# Designing a minibinder against a tetratricopeptide repeat protein

Target, a tetratricopeptide repeat protein: MEINENIQVERNLKAIEFEKAGEIEKAIALYEENSNEGFKGNHSYDRLATIYKNQNDIDNEIRILEKAILIYEEITLEDRLEGMPKLFRFKNRLEKALQTKALLAKQKKKKL

Starting binder: SDITDEDLDGIYDIFDEVVAAKKAGKKIDKKAVRAKLKKYMKNASKTTKDMGYETLEIILNAR

All structures and mutation effects described here come from computational predictions, not measurements.

## M51I

The binder's M51, in helix 3, rests against the target's L87, F88 and K91. Would M51I bind any differently from the parent (the best design so far, here the starting binder)?

Yes, it is predicted to bind more weakly and is set aside. I51 keeps F88 and K91 but loses L87. Isoleucine is shorter and branches near the backbone, so it may lack the reach needed here.

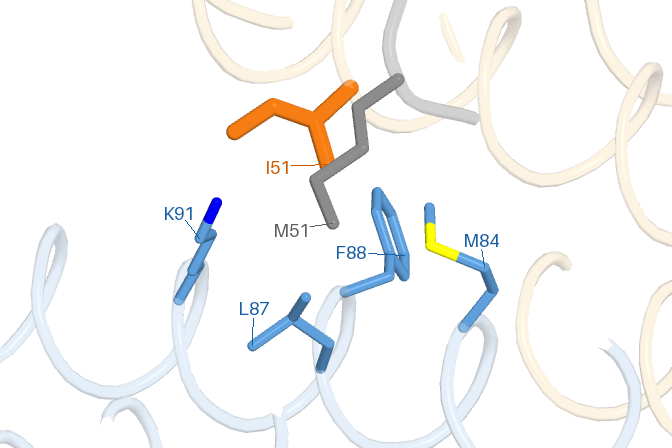
M51I beside target M84, L87, F88 and K91, with the old side chain gray, the new one orange and target residues blue. Only one of the repeated predictions is pictured each time, with dashes for its possible hydrogen bonds; some don't hold up in repeat predictions, and the text doesn't count them.

## F15M/M51R/I59L

Along with M51, this candidate replaces F15, which touches target P85 and F88, and I59, which touches target L81 and P85. Does it retain less affinity than the parent?

No, its predicted affinity is about the same, and the parent stays. M15 and L59 keep the old partners. R51 touches F88, hydrogen-bonds to target N92 and forms a salt bridge with target E95. Gains and losses may be cancelling out.

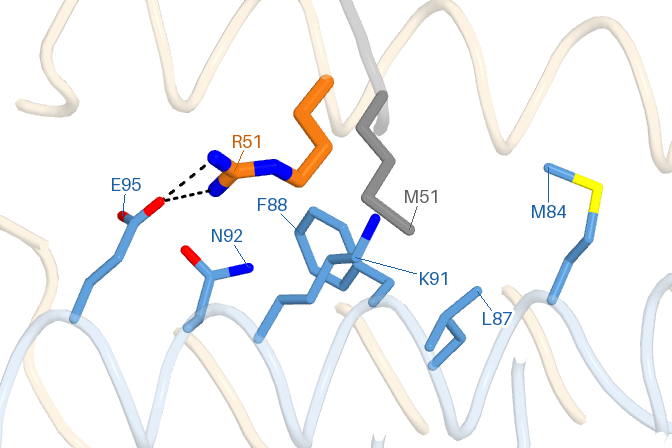
M51R near target F88, K91, N92 and E95.

## I3W/I59W

The backbone of binder loop residue I3 hydrogen-bonds to target K96, while I59 in helix 3 meets target L81 and P85. With tryptophan at both positions, would the binder lose grip?

Yes, its predicted grip loosens greatly, and the candidate is dropped. It has no reliable placement on the target. The bulky rings may not fit, though neither can be blamed separately.

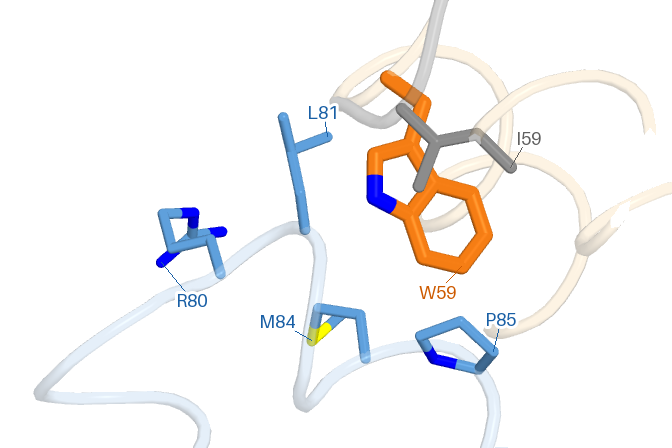
I59W near target R80, L81, M84 and P85.

## L8Y/F15P/T55Y

The binder's L8 contacts target F88 and N92, its F15 covers P85 and F88, and its T55 meets M84 and P85. Would these three mutations alter binding?

Yes, modelled binding is far weaker, and the parent stands. No dependable bound arrangement emerges. Proline could disrupt helix 1, and either tyrosine could crowd the interface.

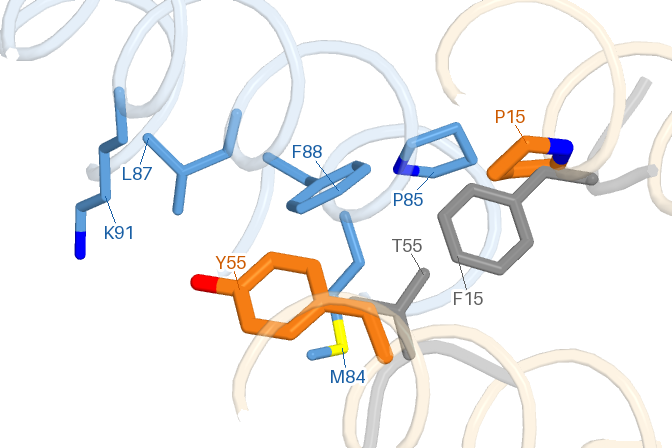
T55Y and F15P near target M84, P85 and F88.

## I59L

Binder I59 lies against target L81 and P85. Does its isomer leucine, introduced alone, retain less affinity?

Yes, it is predicted to retain less, so isoleucine stays. L59 touches the same two residues, which suggests a finer difference in shape. F15M, M51R or both may have offset this cost earlier.

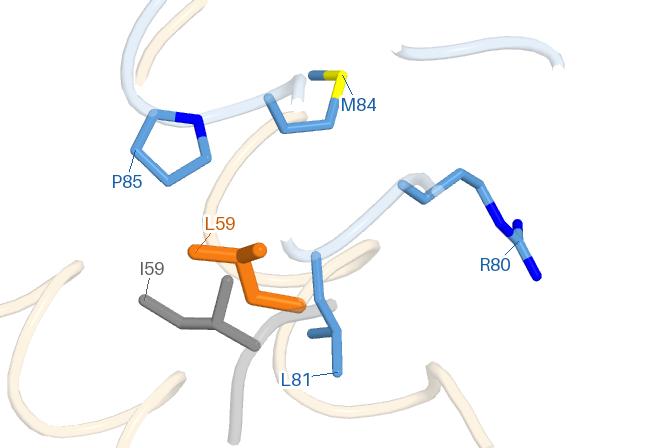
I59L beside target R80, L81, M84 and P85.

## I59R

If arginine replaced binder I59 against target L81 and P85, would the binder lose grip?

Yes, its computed grip loosens sharply, and the mutation is discarded. The binder's position becomes uncertain. A likely reason is the cost of pressing a charged group onto a nonpolar patch.

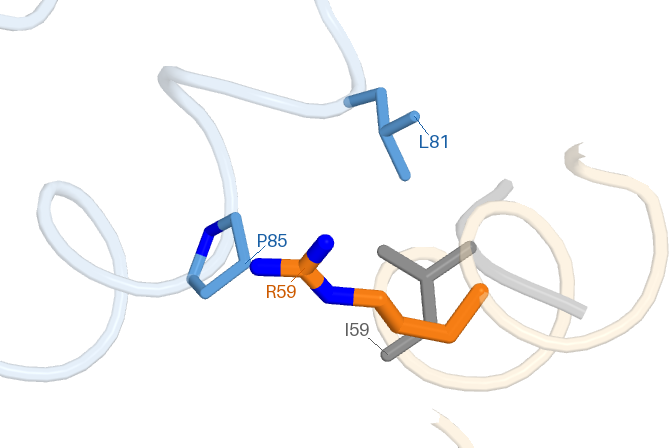
I59R beside target L81 and P85.

## G52Q

G52, in binder helix 3, only grazes target F88. Would a glutamine here change binding?

Yes, predicted binding is much weaker, so glycine remains. Q52 hydrogen-bonds to target N92, and binder D16 gains a salt bridge to target K86. However, binder I11 loses F88, and binder F15 loses both P85 and F88. The added side chain seems to wedge nonpolar surfaces apart.

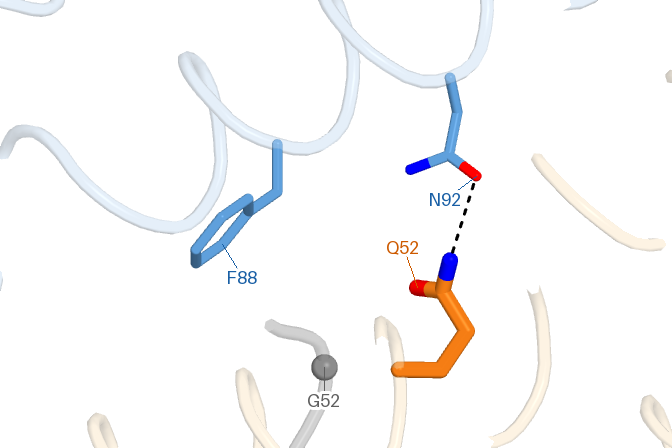
G52Q beside target F88 and N92.

## D9Q

D9, in binder helix 1, forms a salt bridge with target R89. Does D9Q retain less affinity than the parent?

No, it is predicted to hold more, and it becomes the parent. Q9 scarcely reaches R89, while binder L8 gains contact with target K96. These contacts do not clearly explain the gain, but a modelled salt bridge is evidently not always worth preserving.

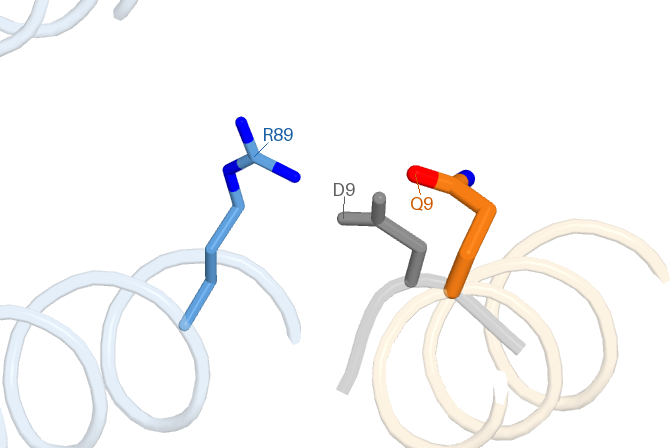
D9Q beside target R89.

## F15I/D16E/I59K

The binder's F15 sits on target P85 and F88, its D16 brushes K86, and its I59 meets L81 and P85. If this candidate were made, would it lose grip?

Yes, its grip is expected to loosen greatly, and it is dropped. The binder docks differently: I15 touches target V9, E16 hydrogen-bonds to target N6, and K59 pairs with target E5. As with arginine, a charge at position 59 may disfavor the original site.

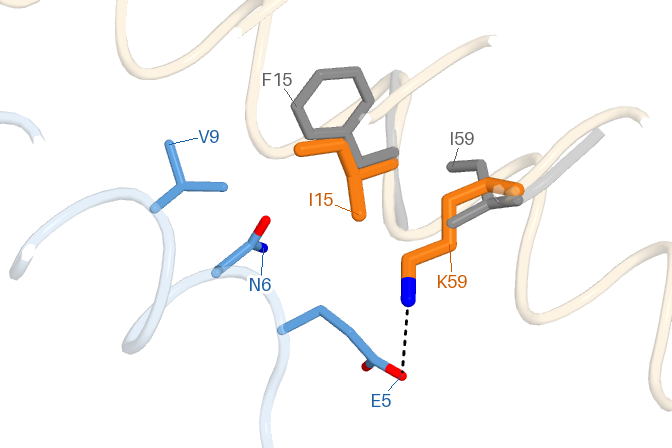
I59K and F15I near target E5, N6 and V9, with the old binder laid onto the new pose.

## I3Y/V19L

Binder I3 bonds through its backbone to target K96, and binder V19 in helix 1 touches target L81. Would enlarging both change binding?

Yes, it is predicted to weaken, and neither mutation is kept. Y3 leans on and hydrogen-bonds to target N92, while binder T48 loses its own bond to N92. L19 hardly meets L81, and binder F15 and I59 lose target P85. The extra bulk may shift how the helices sit.

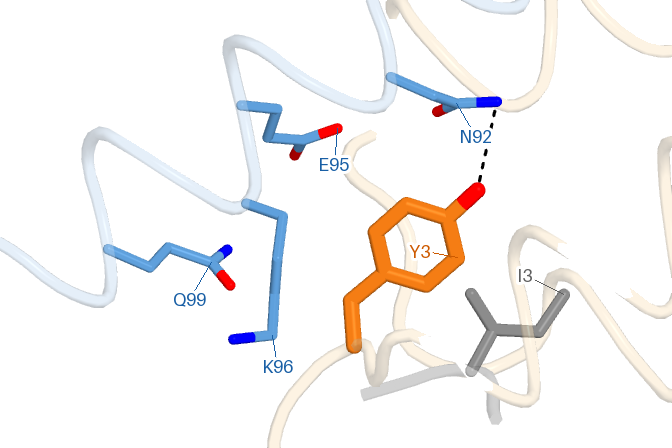
I3Y near target N92, E95, K96 and Q99.

## M51H/T55M

In binder helix 3, M51 now contacts target F88 and K91, and T55 contacts target M84 and P85. Does M51H/T55M retain less affinity?

Yes, far less in the prediction, so the parent stays. With no trustworthy placement, contacts cannot explain the loss. Histidine's rigid ring or methionine's greater length might fit poorly.

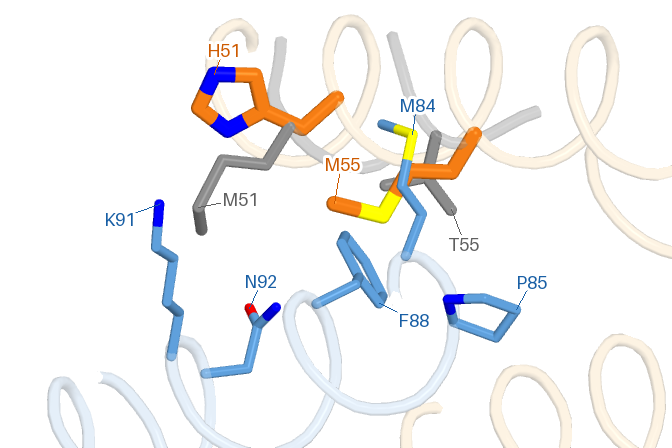
T55M and M51H near target M84, P85, F88 and K91.

## T4S/D16E/M51R

The binder's loop residue T4 has no steady partner, its D16 brushes target K86, and its M51 rests on target F88 and K91. Would this candidate lose grip?

No, its predicted grip tightens, and all three mutations join D9Q in the parent. E16 reaches target P85 and forms a salt bridge with K86. R51 keeps F88 and pairs with target E95, while S4 just skims target K96. Long charged side chains may help by offering both a nonpolar stem and a complementary tip, though no single mutation can take the credit.

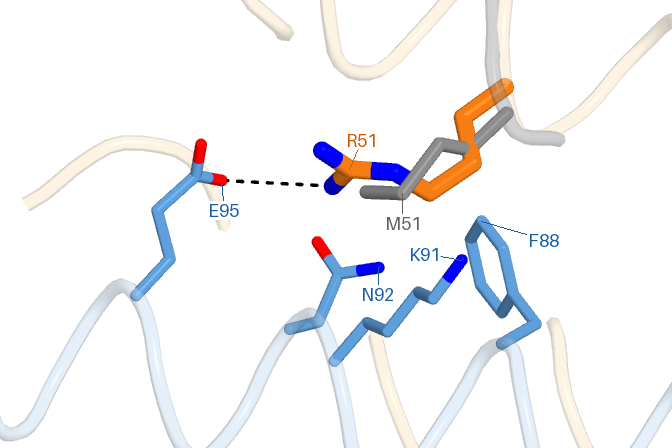
M51R beside target F88, K91, N92 and E95.

## S4D/Q9R/I59D

Binder S4 and Q9 lightly touch target K96 and R89, respectively, and binder I59 covers target L81 and P85. Would charges at all three positions change binding?

Yes, computed binding is far weaker, and the candidate is discarded. No clear docking emerges. Aspartate probably suits the nonpolar patch poorly, and the new arginine may repel R89.

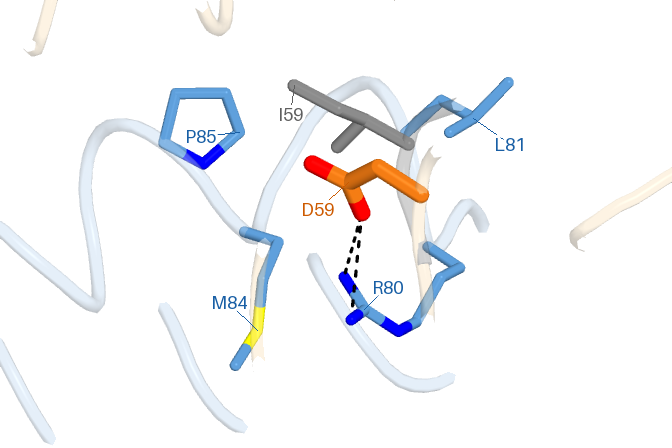
I59D near target R80, L81, M84 and P85.

## I59M

This mutation keeps binder position 59 nonpolar where isoleucine meets target L81 and P85. Does I59M retain less affinity?

Yes, predicted affinity falls, and isoleucine stays. M59 keeps both partners and adds target M84. As with leucine, the shape of the fit seems to matter more than which residues are reached.

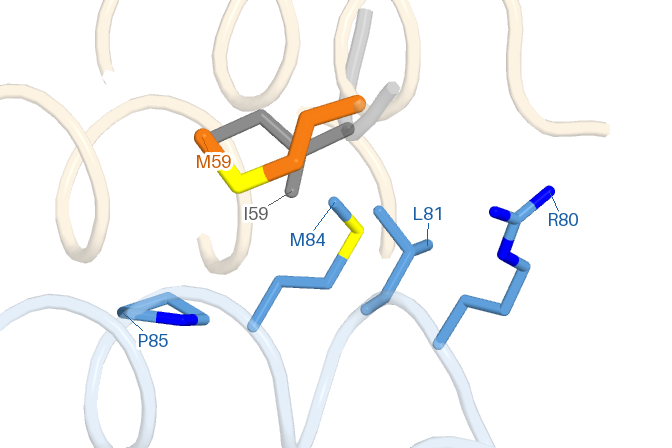
I59M beside target R80, L81, M84 and P85.

## K22R/K23E/R51K

In binder helix 1, K22 touches target L81 and K23 pairs with target E82. Binder R51 contacts target F88 and E95. Would replacing all three loosen the grip?

No, the modelled grip stays about the same, and the parent is retained. R22 hardly reaches L81, E23 has no steady partner, and K51 keeps F88 without E95. Both salt bridges appear dispensable, perhaps because water competes for exposed charges.

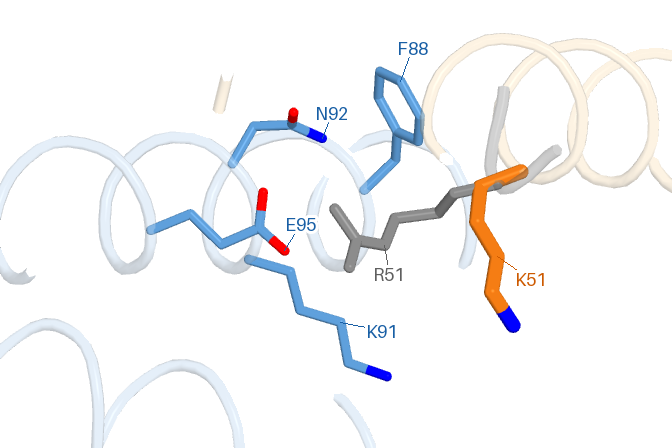
R51K near target F88, K91, N92 and E95.

## R51V

Binder R51 lies on target F88 and pairs with target E95. Would valine here bind any differently?

Yes, far more weakly by prediction, so arginine stays. V51 still touches F88, but the salt bridge disappears, and binder E16 and V19 lose target P85. Since lysine is tolerated without that bridge, valine's short, branched shape is the likelier problem, echoing M51I.

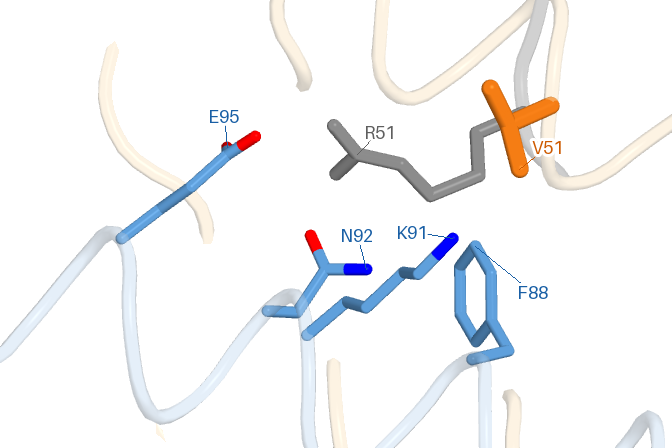
R51V near target F88, K91, N92 and E95.

## I3M

Binder I3 holds target K96 through a backbone hydrogen bond. Does I3M retain less affinity than the parent?

Yes, it is expected to retain less and is set aside. The backbone bond survives, binder S1 gains contact with target E95, and binder R51 hydrogen-bonds to target N92. These contacts leave the loss unexplained.

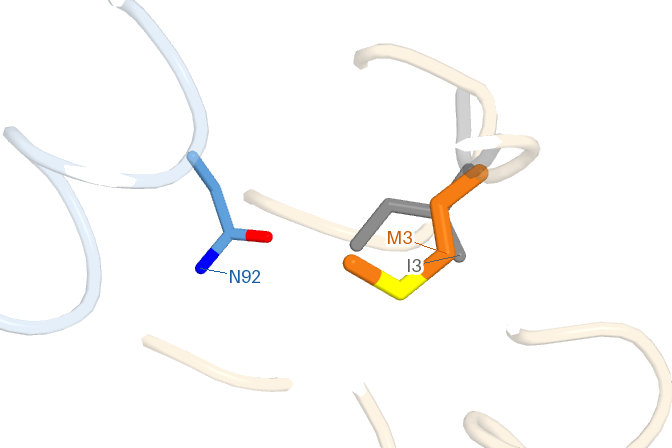
I3M beside target N92.

## I11A/F15M

In binder helix 1, I11 and F15 both press on target F88, and F15 also covers target P85. If this candidate were made, would it lose grip?

No, its predicted grip tightens, making it the parent. A11 only grazes F88, M15 keeps both partners, and M41 from binder helix 2 now reaches F88. A smaller residue and a more flexible one may together let the binder settle around the ring.

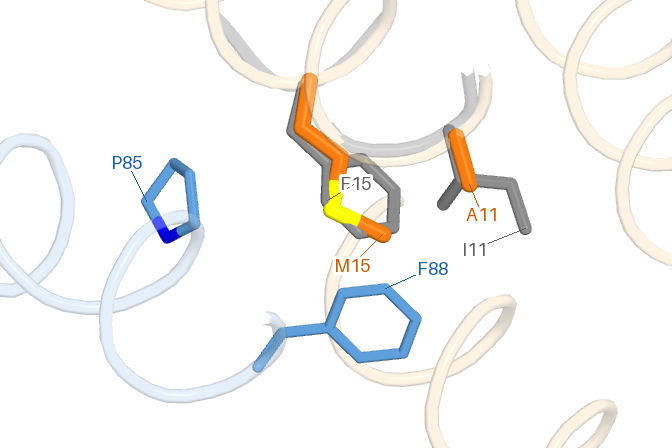
F15M and I11A beside target P85 and F88.

## M15L

Binder M15 spans target P85 and F88. Would leucine here change binding?

No, predicted binding is essentially unchanged, and methionine stays. L15 keeps both contacts, although binder K22 loses target L81. Position 15 seems to accept more than one nonpolar shape.

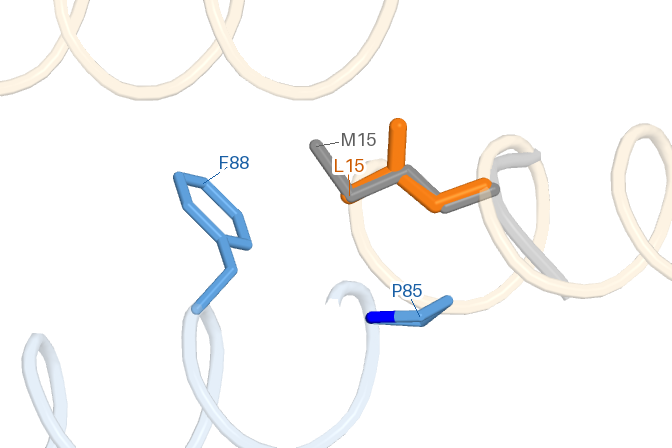
M15L beside target P85 and F88.

## T4S/D9Q/I11A/F15M/D16E/M51R

The best design overall carries these six mutations and is predicted to bind far more strongly than the starting binder. Its interface is confidently modelled and includes a hydrogen bond from binder Q9 to target R89.

Final binder: SDISDEDLQGAYDIMEEVVAAKKAGKKIDKKAVRAKLKKYMKNASKTTKDRGYETLEIILNAR

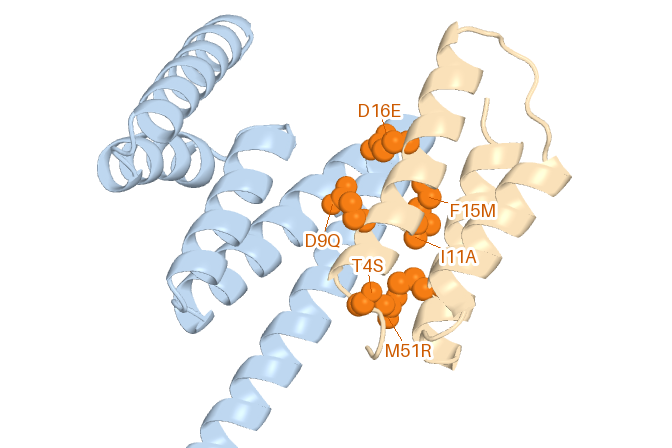
The final complex, with the target pale blue, the binder pale orange and the side chains that differ from the start as orange spheres.

## What this target wants from a binder

The predictions favor close nonpolar packing along the target's helical L81, M84, P85 and F88. Binder L8, Y12, M15, V19, M41, T55, I58 and I59 cover this strip. Position 59 prefers isoleucine even to leucine or methionine. Position 15 takes methionine or leucine alongside alanine at 11, while position 51 favors a long, flexible side chain such as arginine or lysine.

Around the strip, the favored binder has glutamine at 9 near target R89, glutamate at 16 facing target K86, and aspartate at 5 pairing with target K53 and K96. It keeps isoleucine at 3, with its backbone bonded to K96. Additional polar bonds alone do not guarantee better predicted affinity.

The predictions argue against charge at binder position 59, short branched residues at 51, and replacing glycine 52 with something as large as glutamine. Proline in helix 1 and large new aromatic residues also look risky, although they appear only in combinations.